An isoleucine sits in the middle of this binding site, on a strand of the target, the toxin co-regulated pilus biosynthesis protein Q C-terminal domain-containing protein from Janthinobacterium. Facing it is an 85-residue minibinder, whose variants are compared here one substitution at a time. All structures and binding effects are computed, and none is measured.

The target sequence: MKPLALLAFSIAGMAMQYAAAAPVVSVSCPQAAPSTWNRPTARLDSVRVLSYPANQPPVDGGALPILAPIREWTSAGTLYQRWDINFDAPRYLFQVDCLYAGTERYLRLDLPGIKQCIAAIQQRTKMVRFQCK

The starting binder: MKYKLTKKEAFEVAERVAKLLGEKLGFDKSPEAIIKPDRIDLYLFIGGKIPRIEIGGNYIDIYSPDIYKAIIEETLEEVVKEVKK

Backbone model:
Amino acid sequence: MKPLALLAFSIAGMAMQYAAAAPVVSVSCPQAAPSTWNRPTARLDSVRVLSYPANQPPVDGGALPILAPIREWTSAGTLYQRWDINFDAPRYLFQVDCLYAGTERYLRLDLPGIKQCIAAIQQRTKMVRFQCK
Amino acid sequence: MKYKLTKKEAFEVAERVAKLLGEKLGFDKSPEAIIKPDRIDLYLFIGGKIPRIEIGGNYIDIYSPDIYKAIIEETLEEVVKEVKK
Repeated sequence: MKPLALLAFSIAGMAMQYAAAAPVVSVSCPQAAPSTWNRPTARLDSVRVLSYPANQPPVDGGALPILAPIREWTSAGTLYQRWDINFDAPRYLFQVDCLYAGTERYLRLDLPGIKQCIAAIQQRTKMVRFQCK
Repeated sequence: MKYKLTKKEAFEVAERVAKLLGEKLGFDKSPEAIIKPDRIDLYLFIGGKIPRIEIGGNYIDIYSPDIYKAIIEETLEEVVKEVKK
């Protein structure tokens, strides 16, 4: 009969899983447009952060609810924009539209559990980075 | 009569005004409601022009070509009345 040593392996697996399960809650806009768009030269051009009540999502023909950044500053030739997502309105939803040069198509990403987003816009090159945590 | 709008009411005014004006005039593309701490700036895209409506807690300001001002004002007054019911 074969001995069952599964108990020791199971305990180690559960401890490793729980300790490593702290979620990396991070959202960013890809620099390249999705490959399914067949636009290999399209690069991230700008972003817009959306904010709306959960019971009033944006609809066709309605206004797009765009959240303005709370702070802007320039450092070393880069313009930074910051959004604070963590405020006392738990019935609001937040998303970002990633906008790409040369197309009106966009990538919309949910921002669940996100507390802050930062855009970095290099003024000389117009390169945009957008990251949320 | 004077009005006072909460943030939720200002958002509702922006949405209803955009819907009604779209039905009356048609838009070149979807309106944009820019949400700031103390107001909502509603951008409309009509006939190659970009009217703007600033919706604060105690004021509404309209920045529009003359040909659209009357219908925007009329629509805003109707919507504010309905929201404040």

The binder's first strand and the loop before it form backbone hydrogen bonds with target L64, I66 (that central isoleucine) and A68. Its first helix lies against target Y52, P53, A63 and P65.

What does I35K do to that first strand? Binder I35 rests against target S51, P65, I66 and L67, and its backbone bonds to I66 and A68. Lysine is predicted to weaken binding greatly. No reliable pose emerges, probably because a charge is costly to bury in this largely nonpolar patch.

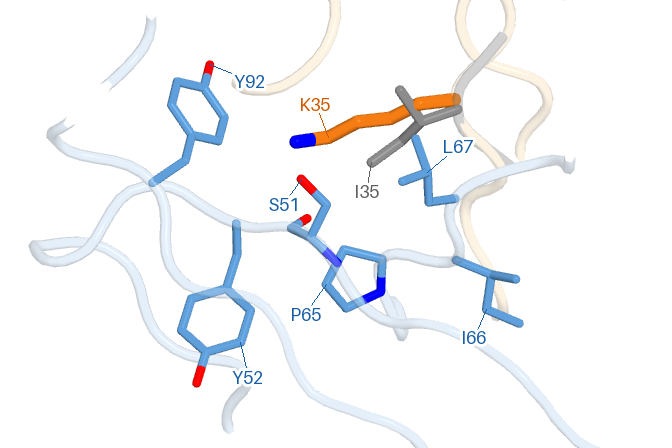
I35K overlaid on the earlier pose, with the old side chain gray, the new one orange, and target S51, Y52, P65, I66, L67 and Y92 blue. These views use one predicted model apiece and draw its polar contacts as dashes; only those that persist from model to model count as bonds in the text.

Can the uncharged I35Q fill the same patch? It also ranks far worse than the start, again without a dependable pose. Charge alone cannot explain both results, so the position seems to need a hydrophobic side chain, perhaps also isoleucine's preference for strands.

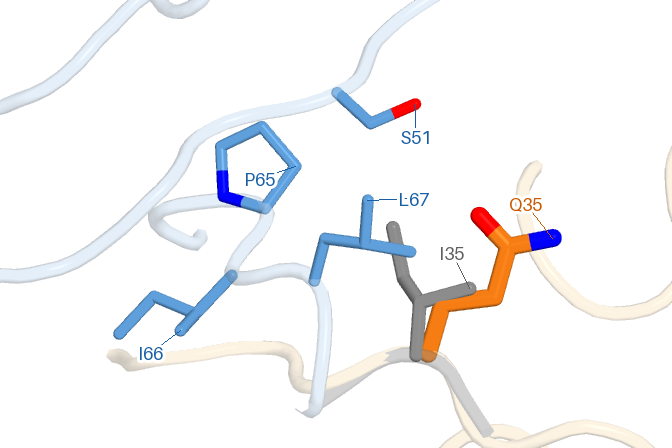
I35Q overlaid on the earlier pose, beside target S51, P65, I66 and L67.

How about S30T, where a loop serine only grazes target G62? This scores above the start and becomes the best design so far. Threonine brushes target L64 as well as G62. Its extra methyl group may add a little packing or steady the loop leading into the strand.

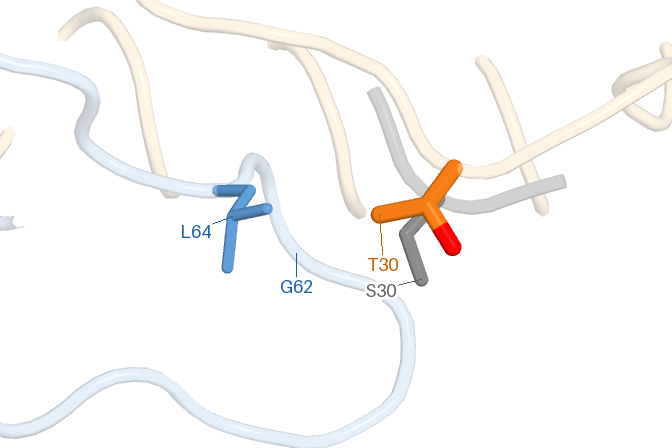
S30T near target G62 and L64.

What happens with K7R in the first helix? The lysine forms a salt bridge with target D88 and leans on Y92. The substitution is predicted to be harmless but brings no gain, so K7 stays. Arginine loses the salt bridge and only skims Y92, suggesting that these contacts contribute little.

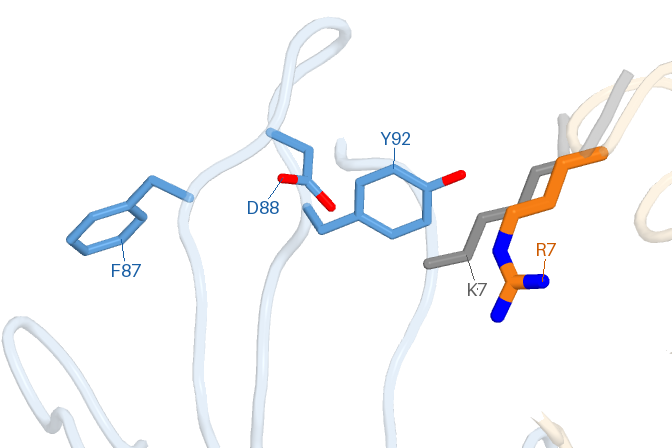
K7R with target F87, D88 and Y92.

What if E32R reverses a charge on the first strand, where the glutamate lies against target I66? This is expected to hurt badly, and the binder can no longer be placed with confidence. Repulsion from nearby target R48 is possible, but the glutamate's own contact does not explain the loss.

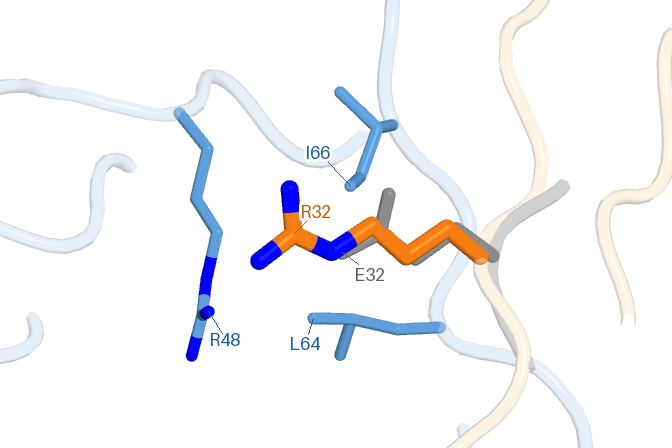
E32R overlaid on the earlier pose, near target R48, L64 and I66.

Does removing a helix charge with K8Q matter? The lysine makes only glancing contact with target P53, N55, Q56 and Y92. Glutamine is predicted to be helpful and is carried forward with S30T. It settles against target P53, where a shorter, neutral side chain may fit more comfortably.

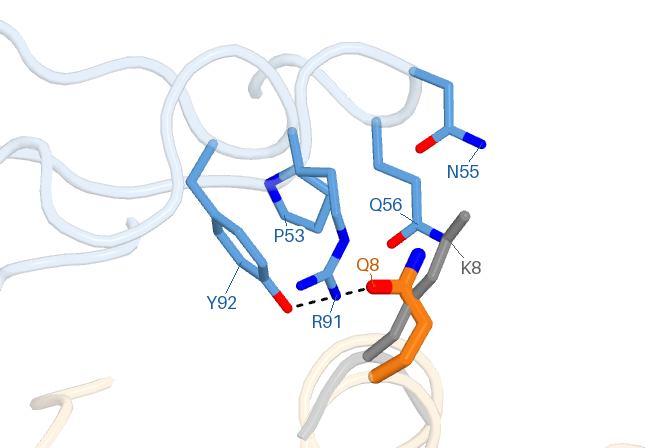
K8Q among target P53, N55, Q56, R91 and Y92.

How does an aromatic ring fare in I34F? On the first strand, the isoleucine touches target I66. The variant scores far below the best design so far. Phenylalanine still touches I66, so the contacts leave this unexplained. A side chain that branches close to the backbone may simply support the strand better.

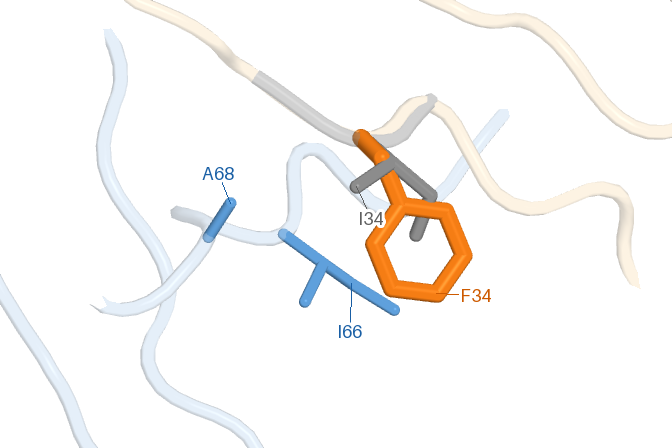
I34F beside target I66 and A68.

What about L42M on the second strand, where leucine just reaches target A63? The ranking is essentially unchanged, and L42 stays. Methionine makes fuller contact with A63, but either hydrophobic side chain appears to serve equally well.

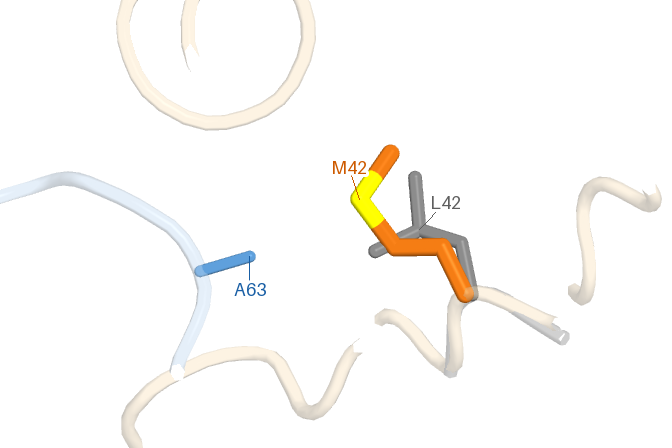
L42M beside target A63.

Does E32R behave differently now that K8Q is in place? The glutamate still lies against target I66 going into this round. Once more, arginine ranks far worse. The binder shifts, R32 finds no stable partner, and binder K7 leaves target Y92. Together, the two attempts suggest that arginine here disturbs how the binder docks.

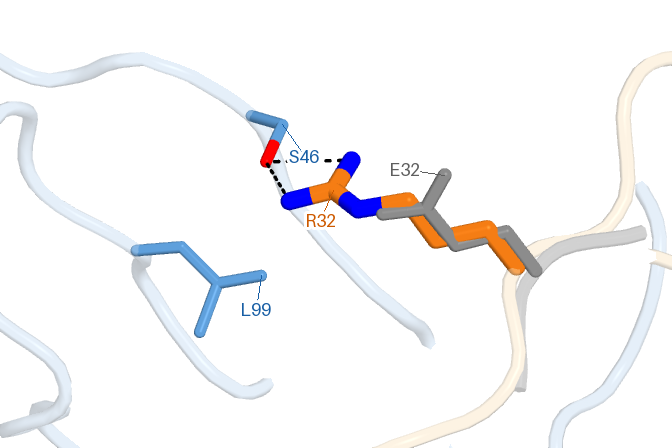
E32R with the old binder overlaid on the new pose, near target S46 and L99.

What comes of the smaller side chain in F11V? From the first helix, the phenylalanine spans target S51, Y52, P53 and Y92. Valine is predicted to weaken binding sharply. It keeps only a faint touch on P53, and binder K7 loses its contact with target Y92. Hydrophobicity seems insufficient without the ring's reach and broad face.

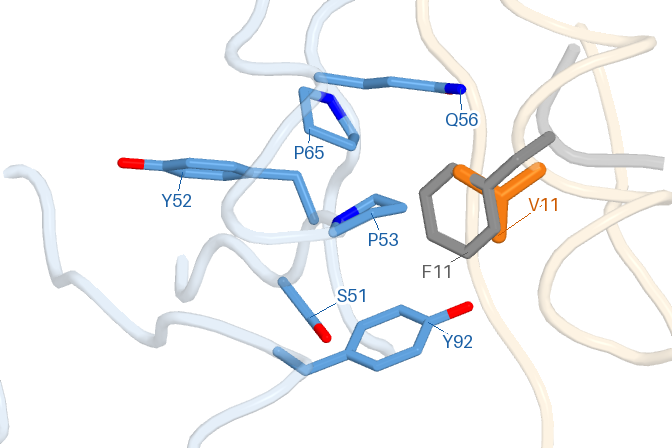
F11V facing target S51, Y52, P53, Q56, P65 and Y92.

How does A18N play out further along the helix, where binder alanine meets target A63? It scores far below the best design so far. Asparagine keeps the contact, so the likely cost lies in fitting a larger, polar group into a close approach between two alanines.

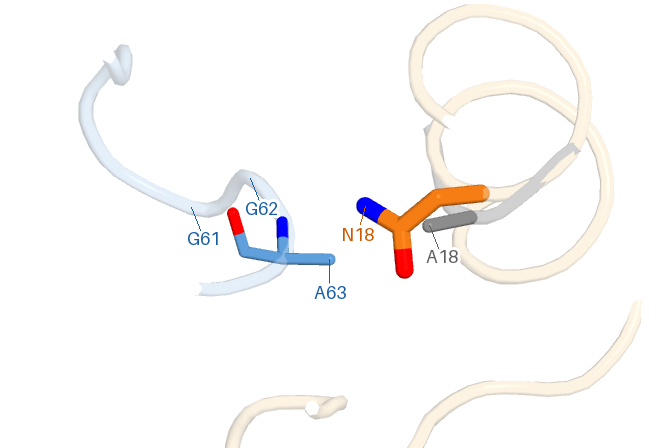
A18N next to target G61, G62 and A63.

Can F11E put a carboxylate where the ring meets target S51, Y52, P53 and Y92? This is predicted to be very harmful, and no convincing pose remains. Like valine, glutamate lacks a flat surface for the proline and tyrosine rings, and it probably adds a penalty for burying charge.

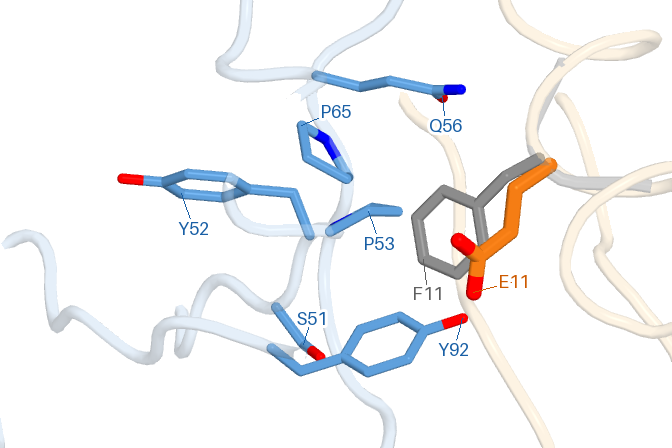
F11E overlaid on the earlier pose, facing target S51, Y52, P53, Q56, P65 and Y92.

What does E15Y change in the middle of the helix? The glutamate sits against target G62 and hydrogen-bonds to the backbone of A63. Tyrosine ranks worse. It keeps the G62 contact but loses the hydrogen bond. Binder T30 now meets target A63 in place of binder A18, and K7 parts from target Y92. The rigid ring may be nudging the helix out of position.

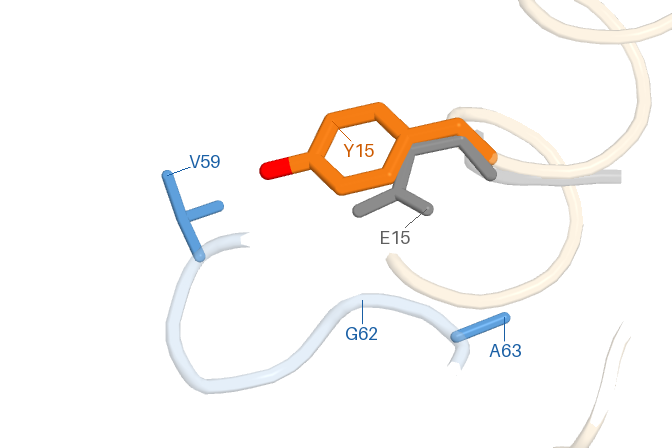
E15Y near target V59, G62 and A63.

What follows from L42S, given that this leucine only brushes target A63? Serine is expected to hurt severely, and the complex has no trustworthy pose. Since methionine is tolerated, the position probably needs hydrophobic bulk, perhaps to hold the binder's own core together.

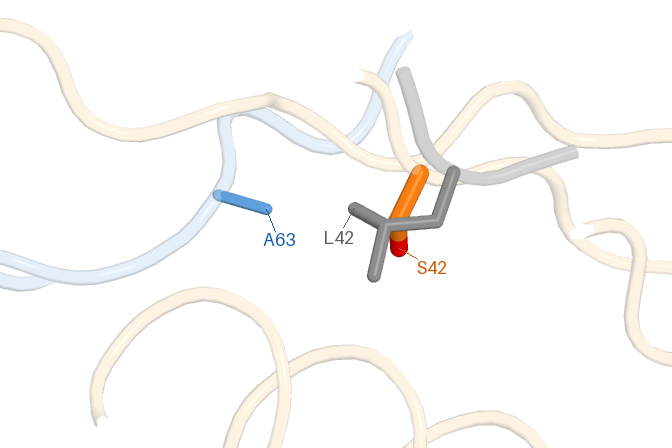
L42S overlaid on the earlier pose, beside target A63.

And E15M, replacing the glutamate that touches target G62 and bonds to the A63 backbone? Methionine is predicted to strengthen binding and joins the best design so far. It gives up the hydrogen bond and nestles against A63, while binder K19 gains a hydrogen bond to the backbone of target D60. Binder K7 again loses target Y92. A flexible nonpolar chain may follow this loop's contour in a way that tyrosine cannot.

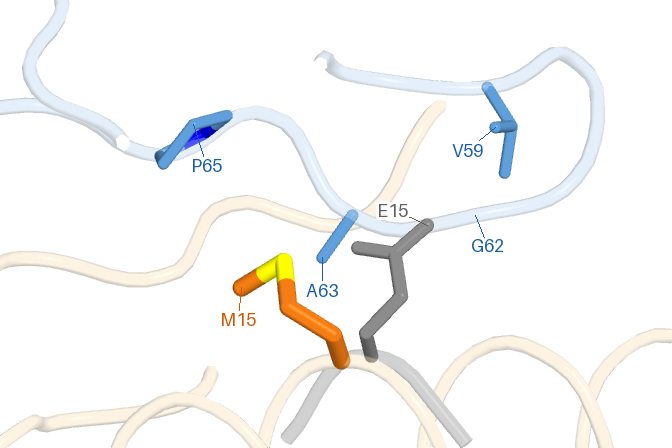
E15M near target V59, G62, A63 and P65.

How does A33V sit in the first strand, where the alanine's backbone bonds to target L64 and I66? It scores below the best design so far and is dropped. Those bonds survive, but contacts elsewhere rearrange. Binder Q8 gains a hydrogen bond to target Y92, M15 reaches target P65, and T30 meets target A63. Meanwhile, binder F11, A18 and K19 lose their contacts with target Q56, A63 and D60, respectively. Valine usually suits strands, but here its bulk may alter how the helix is seated.

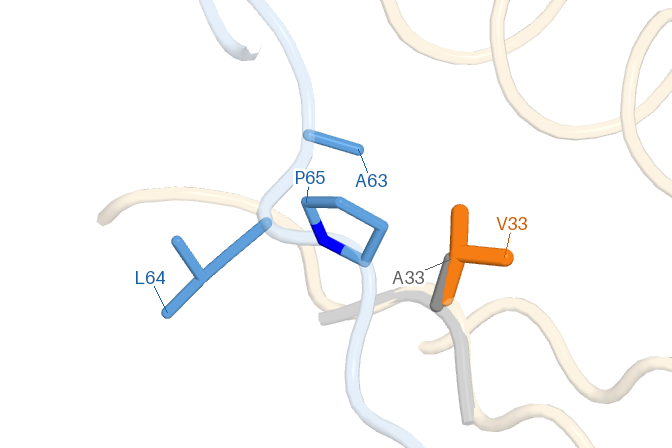
A33V beside target A63, L64 and P65.

The best design overall combines S30T, K8Q and E15M. It ranks far better than the start, and its interface is predicted with confidence.

Its sequence: MKYKLTKQEAFEVAMRVAKLLGEKLGFDKTPEAIIKPDRIDLYLFIGGKIPRIEIGGNYIDIYSPDIYKAIIEETLEEVVKEVKK

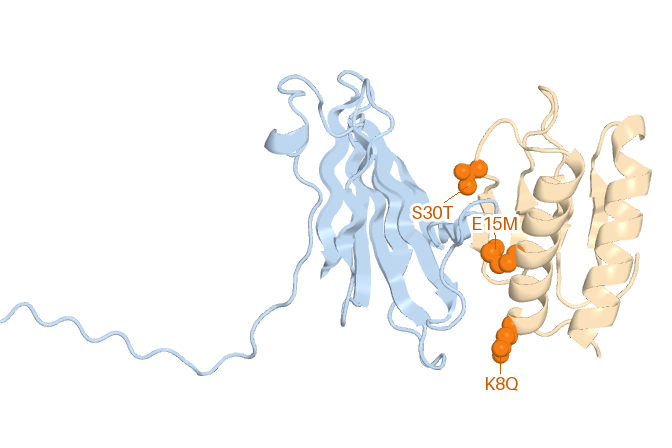
The whole final complex, with the target pale blue, the binder pale orange, and the substituted side chains Q8, M15 and T30 as orange spheres.

The predictions favor a binder that pairs its backbone with target L64, I66 and A68 through binder P31, A33 and I35, supported by two hydrophobic anchors. One is I35, in the patch around target P65 and L67. The other is the aromatic F11, against target Y52, P53, Q56 and P65. Along the binder's strand, glutamate is preferred to arginine at 32, and isoleucine to phenylalanine at 34.

Around target A63, the predictions favor a small alanine at binder position 18, a flexible methionine at 15, threonine at 30, and leucine or methionine at 42. At the rim, neutral glutamine is preferred at 8, and the salt bridge from 7 looks dispensable. The changes to avoid are polar or charged side chains at the anchors, shrinking 11 or 42, a tyrosine at 15, and extra bulk at 18 or 33.